# Designing a minibinder for an Hpt domain-containing protein

The target is an Hpt domain-containing protein from Sphingomonadales.

Target sequence, possibly one domain of the protein: MALVRPSASSRRCAMQDVDQQRIAQLLTLLGEERLLALGEQFAAALRDLPTQPPAHIGEILHRLKGSAASLGFPGIAGHLAAAEIGDYQLPQLAGHADGIAPCLLAAIHEASRQR

Starting binder sequence: DLKEALRRLDELIDEDESADDDDDDANLSSSERRSAKSSVAIIARAADDDDESEIRRVSSRLLRLLRRRSGIRGPAEVILAAIYLLLNFMFAQ

Here is the predicted structure of the unmutated complex.
Amino acid sequence: MALVRPSASSRRCAMQDVDQQRIAQLLTLLGEERLLALGEQFAAALRDLPTQPPAHIGEILHRLKGSAASLGFPGIAGHLAAAEIGDYQLPQLAGHADGIAPCLLAAIHEASRQR
Amino acid sequence: DLKEALRRLDELIDEDESADDDDDDANLSSSERRSAKSSVAIIARAADDDDESEIRRVSSRLLRLLRRRSGIRGPAEVILAAIYLLLNFMFAQ
């Protein structure tokens, strides 16, 4: 029987400042399915930033900043705060989207082992 | 879901009353507890009315209150974070 492990091409969590404790607490409160769905919605919102109408971008950035902090990604929240005042570019924010799911999965896996 | 999160928040506030009272900064005062319980009820009513802006406004105010007390701050932040995420991604449109 072969040991099942992530493939070499699987993305691992490369982000700094992932709030492991927050993610573990959200896992307990919401369950894995709902937590991953929230993460995928957040990543999709990041990916969509460069295509959003300019009239809406300030409100969208403000909401995503709160979402990032709440979900356990304070580093991304800092980048969103910088983008709110023009000090960070939208394509660079969108570039963080692919890291969300791997970091959530890694944190969920770690939280599940500690049970 | 949002109603389960509100139920857990209400339980958390009630449990603070039964907690150790050896530090004034750790626990809610009686008036703070009453205000927090009222806020949970207001949010529940706003959720029944689909009044998203009211939910956001009262949740924000409630978090500022609960954040001041070390005995409840941590758990309260998690529950209110979950409410915020649910509003942003499960009720958007």

Every structure and binding outcome here comes from a computed prediction, and none is measured.

## Glu77 to Phe

Does replacing Glu77 with Phe render the starting binder less effective at binding the target?

Prediction: Yes, far less effective. Binder Glu77, in helix 4, only grazes target Arg22, yet with Phe the binder has no reliably modelled position on the target. A carboxylate may suit that positively charged neighbourhood better than a bulky ring. The starting design remains the template, the best design so far, on which each candidate is built.

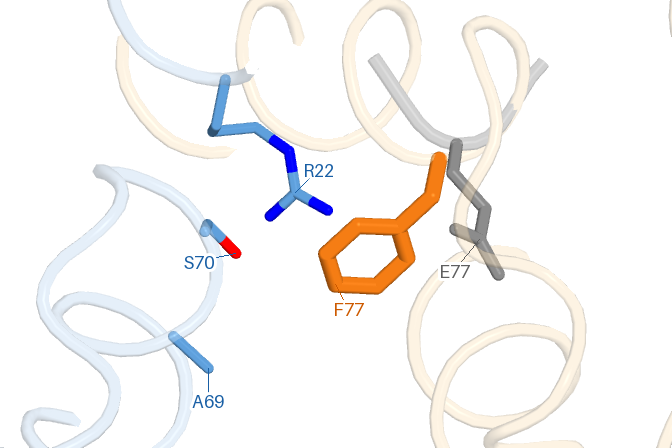
Glu77 to Phe, with the old side chain gray, the new one orange, and target Arg22, Ala69 and Ser70 blue. Here and below, any dashes link polar atoms that lie close in one sampled model; some don't hold up in repeat predictions, and the text doesn't count them.

## Ala5 to Leu

Is the Ala5 to Leu candidate a poorer binder of the target than the template?

Prediction: No, it is a better binder. Ala5, in binder helix 1, makes no consistent target contact, whereas Leu reaches target Leu29 and Leu30. The longer hydrocarbon side chain probably helps by covering this hydrophobic patch. The candidate becomes the template, and Leu5 is carried forward.

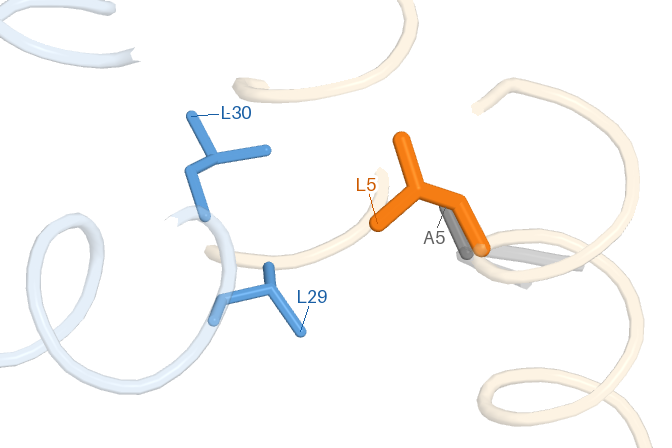
Ala5 to Leu, with target Leu29 and Leu30.

## Arg56 to Asp and Val78 to Trp

What is the binding outcome of changing Arg56 to Asp and Val78 to Trp?

Prediction: A large reduction. In the template, Arg56 of helix 3 lies near the similarly charged target Arg63, and Val78 of helix 4 rests against target Gln25 and Leu29. The candidate yields no dependable model of the complex. Asp should in principle relieve the repulsion, so crowding by Trp is a plausible cause, but the effects cannot be separated. Neither replacement is kept.

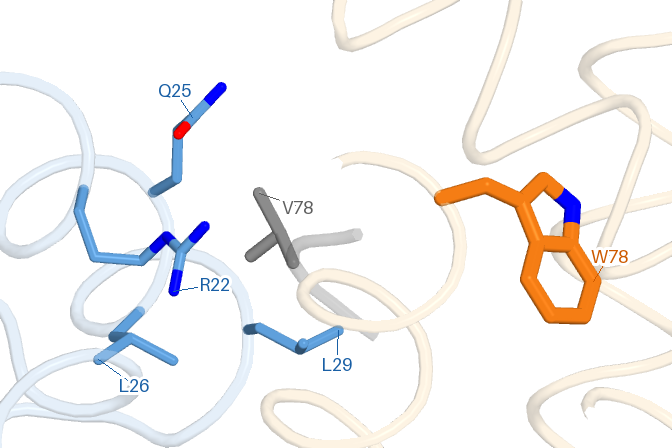
Val78 to Trp, overlaid on the template's pose, with target Arg22, Gln25, Leu26 and Leu29.

## Glu77 to Gln and Val78 to Leu

Do Glu77 to Gln and Val78 to Leu together render the binder less effective?

Prediction: Yes, far less effective. In binder helix 4, Gln77 gives up both the charge of Glu and its faint contact with target Arg22. Binder Leu78 retains target Gln25 and Leu29 and adds Arg22 and Leu26, but binder Ala82 parts from target Leu30. Leu may prop the helix away from the surface, though the lost charge could also matter. The template is unchanged.

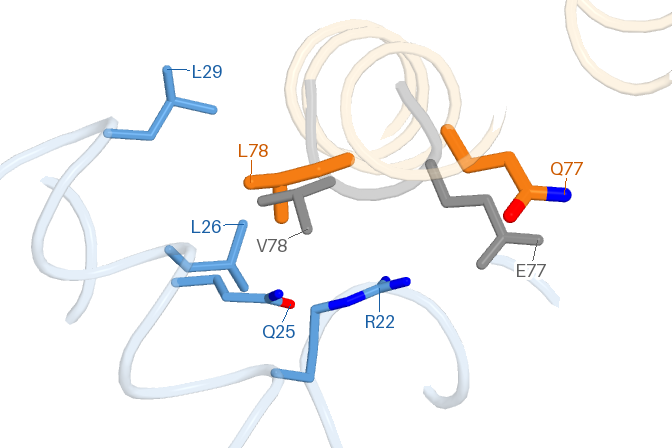
Glu77 to Gln and Val78 to Leu, with target Arg22, Gln25, Leu26 and Leu29.

## Arg8 to Lys

Is the Arg8 to Lys candidate a poorer binder than the template?

Prediction: No, an equivalent binder. At this position in binder helix 1, both residues lean on target Leu29. Each carries its positive charge on a long hydrocarbon stem, and that shared stem probably supplies the contact. The template keeps Arg8.

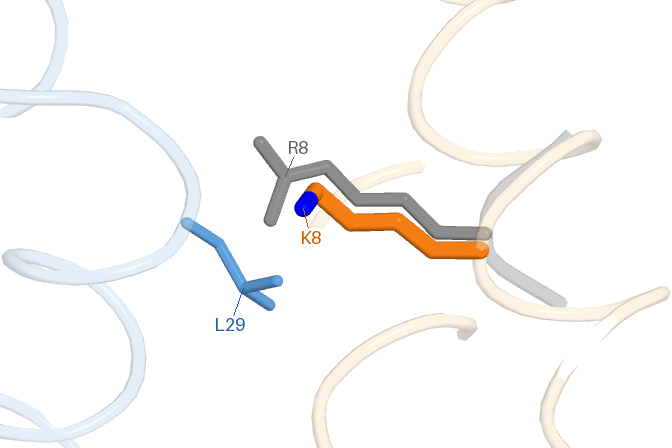
Arg8 to Lys, with target Leu29.

## Ser53 to Ala

What is the binding outcome of Ser53 to Ala?

Prediction: No meaningful shift. Neither Ser nor Ala at this site in binder helix 3 holds a contact with the target, so the hydroxyl appears unimportant to the interface. Ser53 stays.

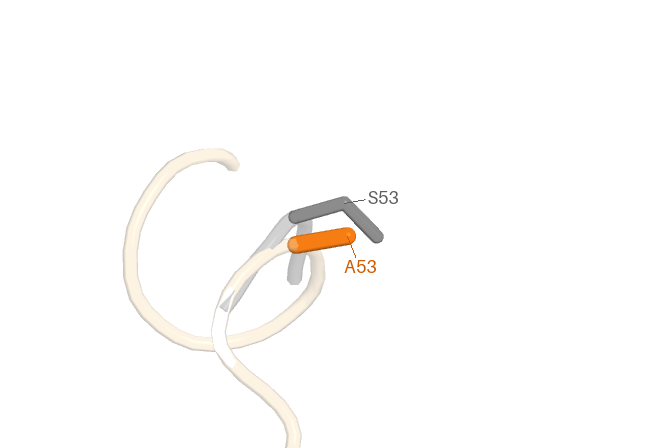
Ser53 to Ala, with no target residue close enough to draw.

## Leu2 to Ile

Does Leu2 to Ile render the binder less effective?

Prediction: No, it is about equally effective. The replacement exchanges hydrophobic isomers at the start of binder helix 1, where neither steadily engages the target. The template retains Leu2.

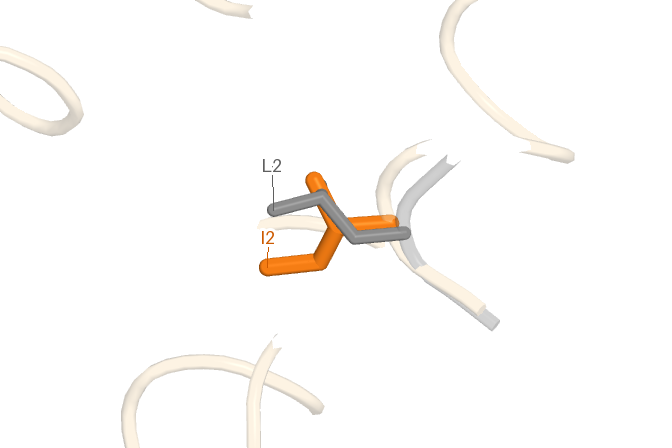
Leu2 to Ile, with no target residue within drawing range.

## Ala82 to Lys and Leu85 to Val

Is the candidate with Ala82 to Lys and Leu85 to Val a poorer binder than the template?

Prediction: Yes, a much poorer binder. In the template's helix 4, Ala82 meets target Leu30, and Leu85 nestles among target Leu38, Ser67, Ser70 and Leu71. The candidate cannot be placed on the target with confidence. Lys brings length and charge to a nonpolar contact, while Val has less reach than Leu and favors helices less. Either could be responsible, and both are dropped.

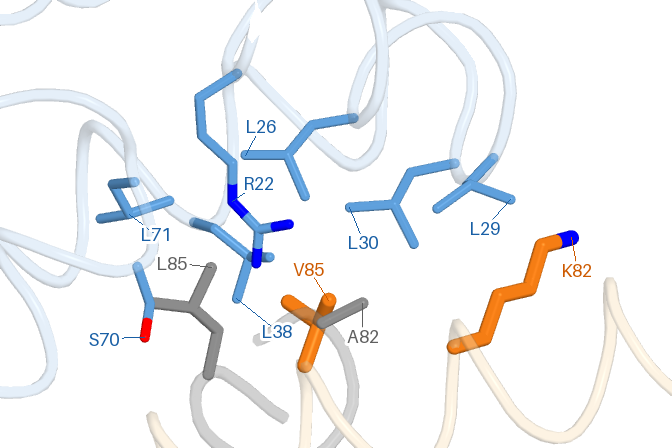
Ala82 to Lys and Leu85 to Val, with target residues including Leu30, Leu38, Ser70 and Leu71.

## Arg8 to Leu and Val78 to Trp

What is the binding outcome of pairing Arg8 to Leu with Val78 to Trp?

Prediction: A large reduction. Binder Arg8 and Val78 both touch target Leu29 in the template, with Val78 also meeting target Gln25. After the replacements, no trustworthy bound arrangement emerges. Both candidates containing Trp78 share this result, which suggests its ring is too large, although it is never tested alone. The template stands.

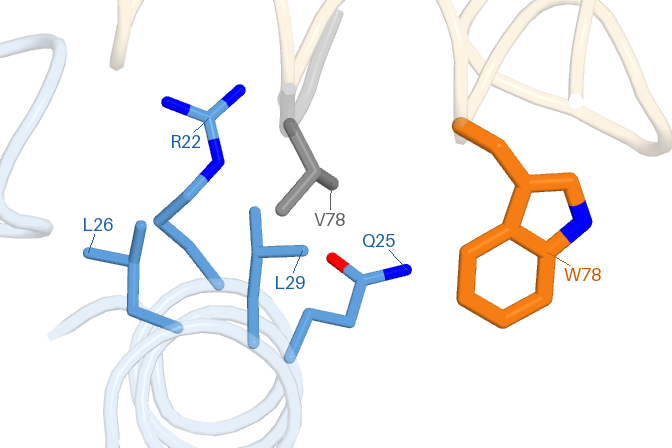
Val78 to Trp, superimposed on the template's pose, with target Arg22, Gln25, Leu26 and Leu29.

## Ile79 to Phe

Does Ile79 to Phe render the binder less effective?

Prediction: Yes, far less effective. Both side chains reach target Leu29 from binder helix 4, but with Phe present, binder Arg8 loses its own contact with that leucine. The ring may disturb the way the two binder helices close around it, so hydrophobicity alone seems insufficient. Ile79 is retained.

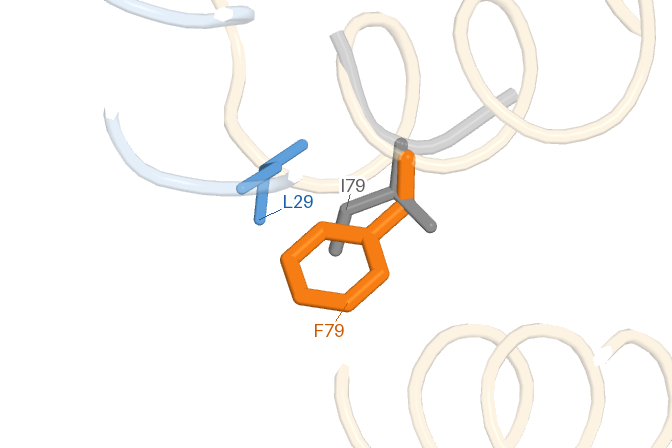
Ile79 to Phe, with target Leu29.

## Val78 to Thr

Is the Val78 to Thr candidate a poorer binder than the template?

Prediction: Yes, a poorer binder. Thr resembles Val in shape, with a hydroxyl in place of one methyl. Binder Thr78 stays against target Gln25 and gains a hydrogen bond to it, but no longer reaches target Leu29. The new bond may not repay the cost of partly removing a polar group from water. Thr is not carried forward.

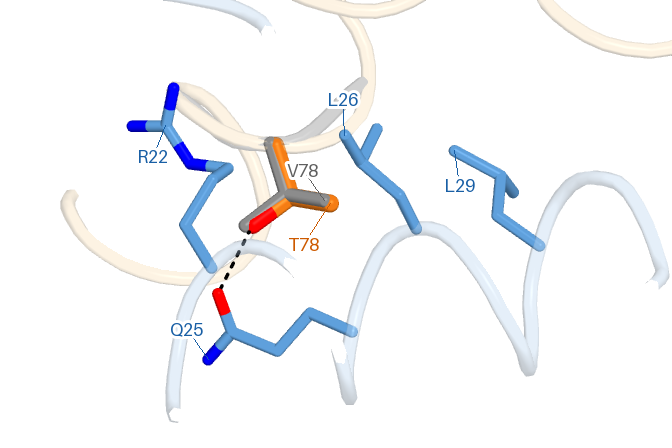
Val78 to Thr, with target Arg22, Gln25, Leu26 and Leu29.

## Asp20 to Glu

What is the binding outcome of Asp20 to Glu?

Prediction: No meaningful shift. This binder loop residue keeps its negative charge and grows by one methylene, with no lasting target contact before or after. The template keeps Asp20.

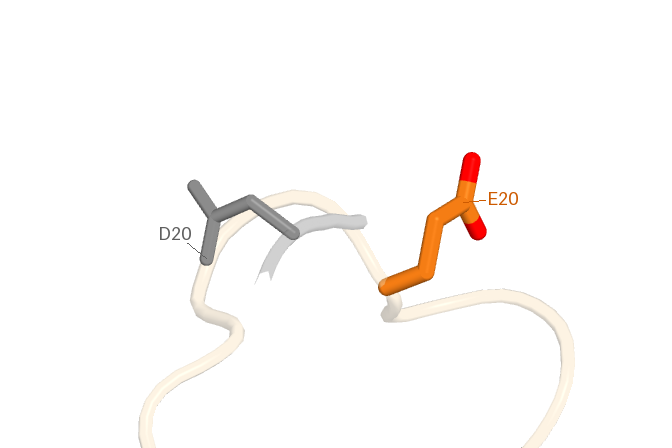
Asp20 to Glu, with the template overlaid on the candidate's pose and no target residue near enough to draw.

## Ala81 to Tyr

Does Ala81 to Tyr render the binder less effective?

Prediction: Yes, far less effective. Ala81, in binder helix 4, sits against target Ser70, whereas Tyr meets target Arg22 instead. Binder Ala82 also loses target Leu30, and binder Tyr84 loses both its contact with target Gly66 and its hydrogen bond to the backbone of target Arg63. The ring probably cannot fit where the methyl does, and so displaces the helix. Ala81 stays.

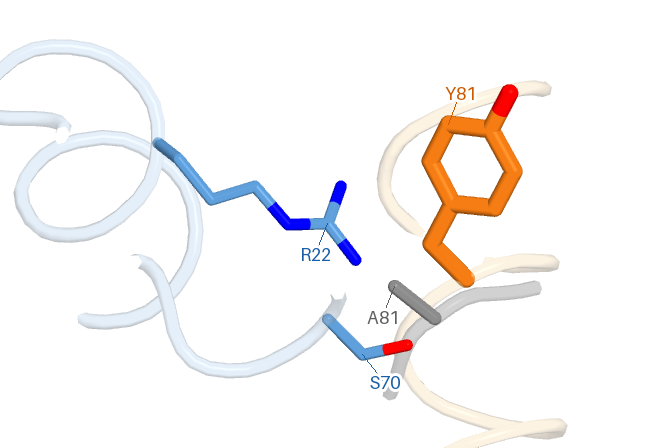
Ala81 to Tyr, with target Arg22 and Ser70.

## Leu63 to Arg and Leu80 to Phe

Is the candidate with Leu63 to Arg and Leu80 to Phe a poorer binder than the template?

Prediction: Yes, a much poorer binder. Neither Leu63 in binder helix 3 nor Leu80 in helix 4 consistently touches the target. The new Arg brushes target Gly66 and Ala69, while Phe makes no stable contact. Binder Glu77 gains a salt bridge to target Arg22, but binder Leu5 and Arg8 leave target Leu29, and binder Tyr84 loses its hydrogen bond to the target backbone. The replacements may alter how the binder's helices fit together. Neither is kept.

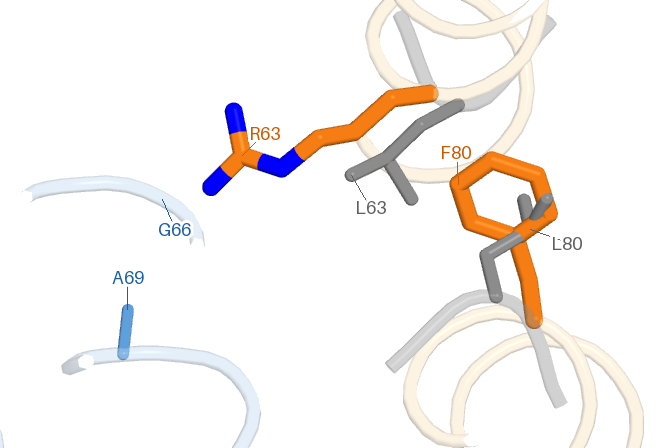
Leu63 to Arg and Leu80 to Phe, with the template overlaid on the candidate's pose, beside target Gly66 and Ala69.

## Leu5 to Phe and Ala81 to Val

What is the binding outcome of changing Leu5 to Phe and Ala81 to Val?

Prediction: A large reduction. In the template, Leu5 covers target Leu29 and Leu30, and binder Ala81 adjoins target Ser70. With both enlarged, the binder's placement becomes uncertain. Crowding at binder position 81 would agree with the Tyr result, but Phe5 could also contribute. The template is unchanged.

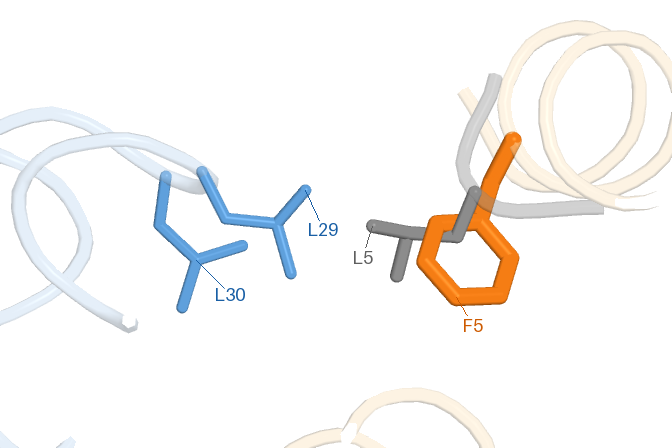
Leu5 to Phe, overlaid on the template's pose, with target Leu29 and Leu30.

## Asp1 to Gly and Val78 to Ala

Do Asp1 to Gly and Val78 to Ala together render the binder less effective?

Prediction: No, more effective. At the binder's N terminus, Asp and Gly alike only skim target Arg34. Binder Ala78 keeps the contact with target Gln25 and gives up target Leu29. Thr loses that leucine too, so this loss does not explain their opposite outcomes. Ala is small, nonpolar and helix-favoring, and may let helix 4 settle more comfortably, but its effect cannot be separated from that of Gly1. Both replacements are kept.

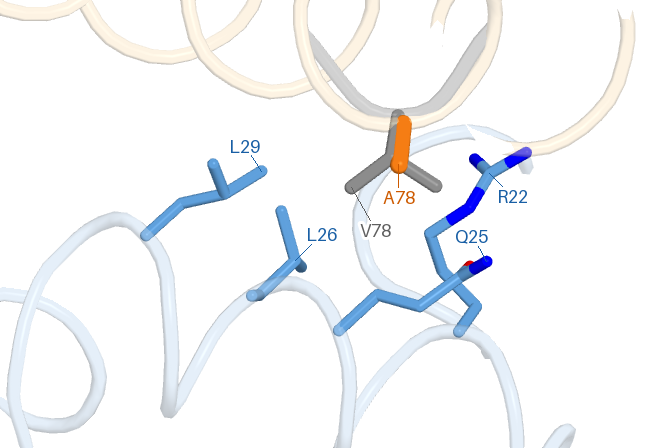
Val78 to Ala, with target Arg22, Gln25, Leu26 and Leu29.

## The resulting design

The best design overall combines Asp1 to Gly, Ala5 to Leu and Val78 to Ala. It is predicted to bind far better than the starting design, and its interface is modelled with confidence.

Final binder sequence: GLKELLRRLDELIDEDESADDDDDDANLSSSERRSAKSSVAIIARAADDDDESEIRRVSSRLLRLLRRRSGIRGPAEAILAAIYLLLNFMFAQ

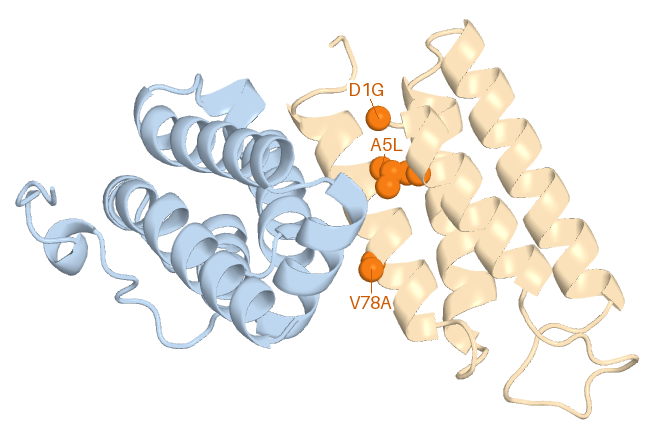
The whole final complex, with the target pale blue, the binder pale orange and the side chains that differ from the start as orange spheres.

## What this target wants from a binder

The predictions favor a largely hydrophobic interface carried by binder helix 4. In the final model, binder Leu85 lies among target Leu26, Leu38, Ser67, Ser70 and Leu71, and binder Phe89 among target Leu38, Gln41, Phe42, Leu64 and Ser67. Binder Leu86 and Met90 meet target Leu30 and Leu38, respectively. Hydrogen bonds join binder Tyr84 to the backbone of target Arg63, and binder Asn88 to target Ser67. Of these binder residues only Leu85 is varied, and only in a pair, so the case for them rests mainly on modelled contacts.

Around target Leu29, the predictions favor Leu at binder position 5, Ile over Phe at 79, and a long stem such as that of Arg or Lys at 8. At binder positions 78, 81 and 82 they favor small, nonpolar Ala, with the most direct evidence at 81. Conservative replacements at binder positions 2, 20 and 53 make little predicted difference.

The predictions argue against adding bulk along the close-fitting face of helix 4, or placing Thr at 78. Candidates that replace binder Glu77, or binder Leu63 and Leu80 together, also fare poorly despite little direct contact there. They favor preserving the fit of the whole helix over gaining a single contact, hydrogen bond or salt bridge at its expense.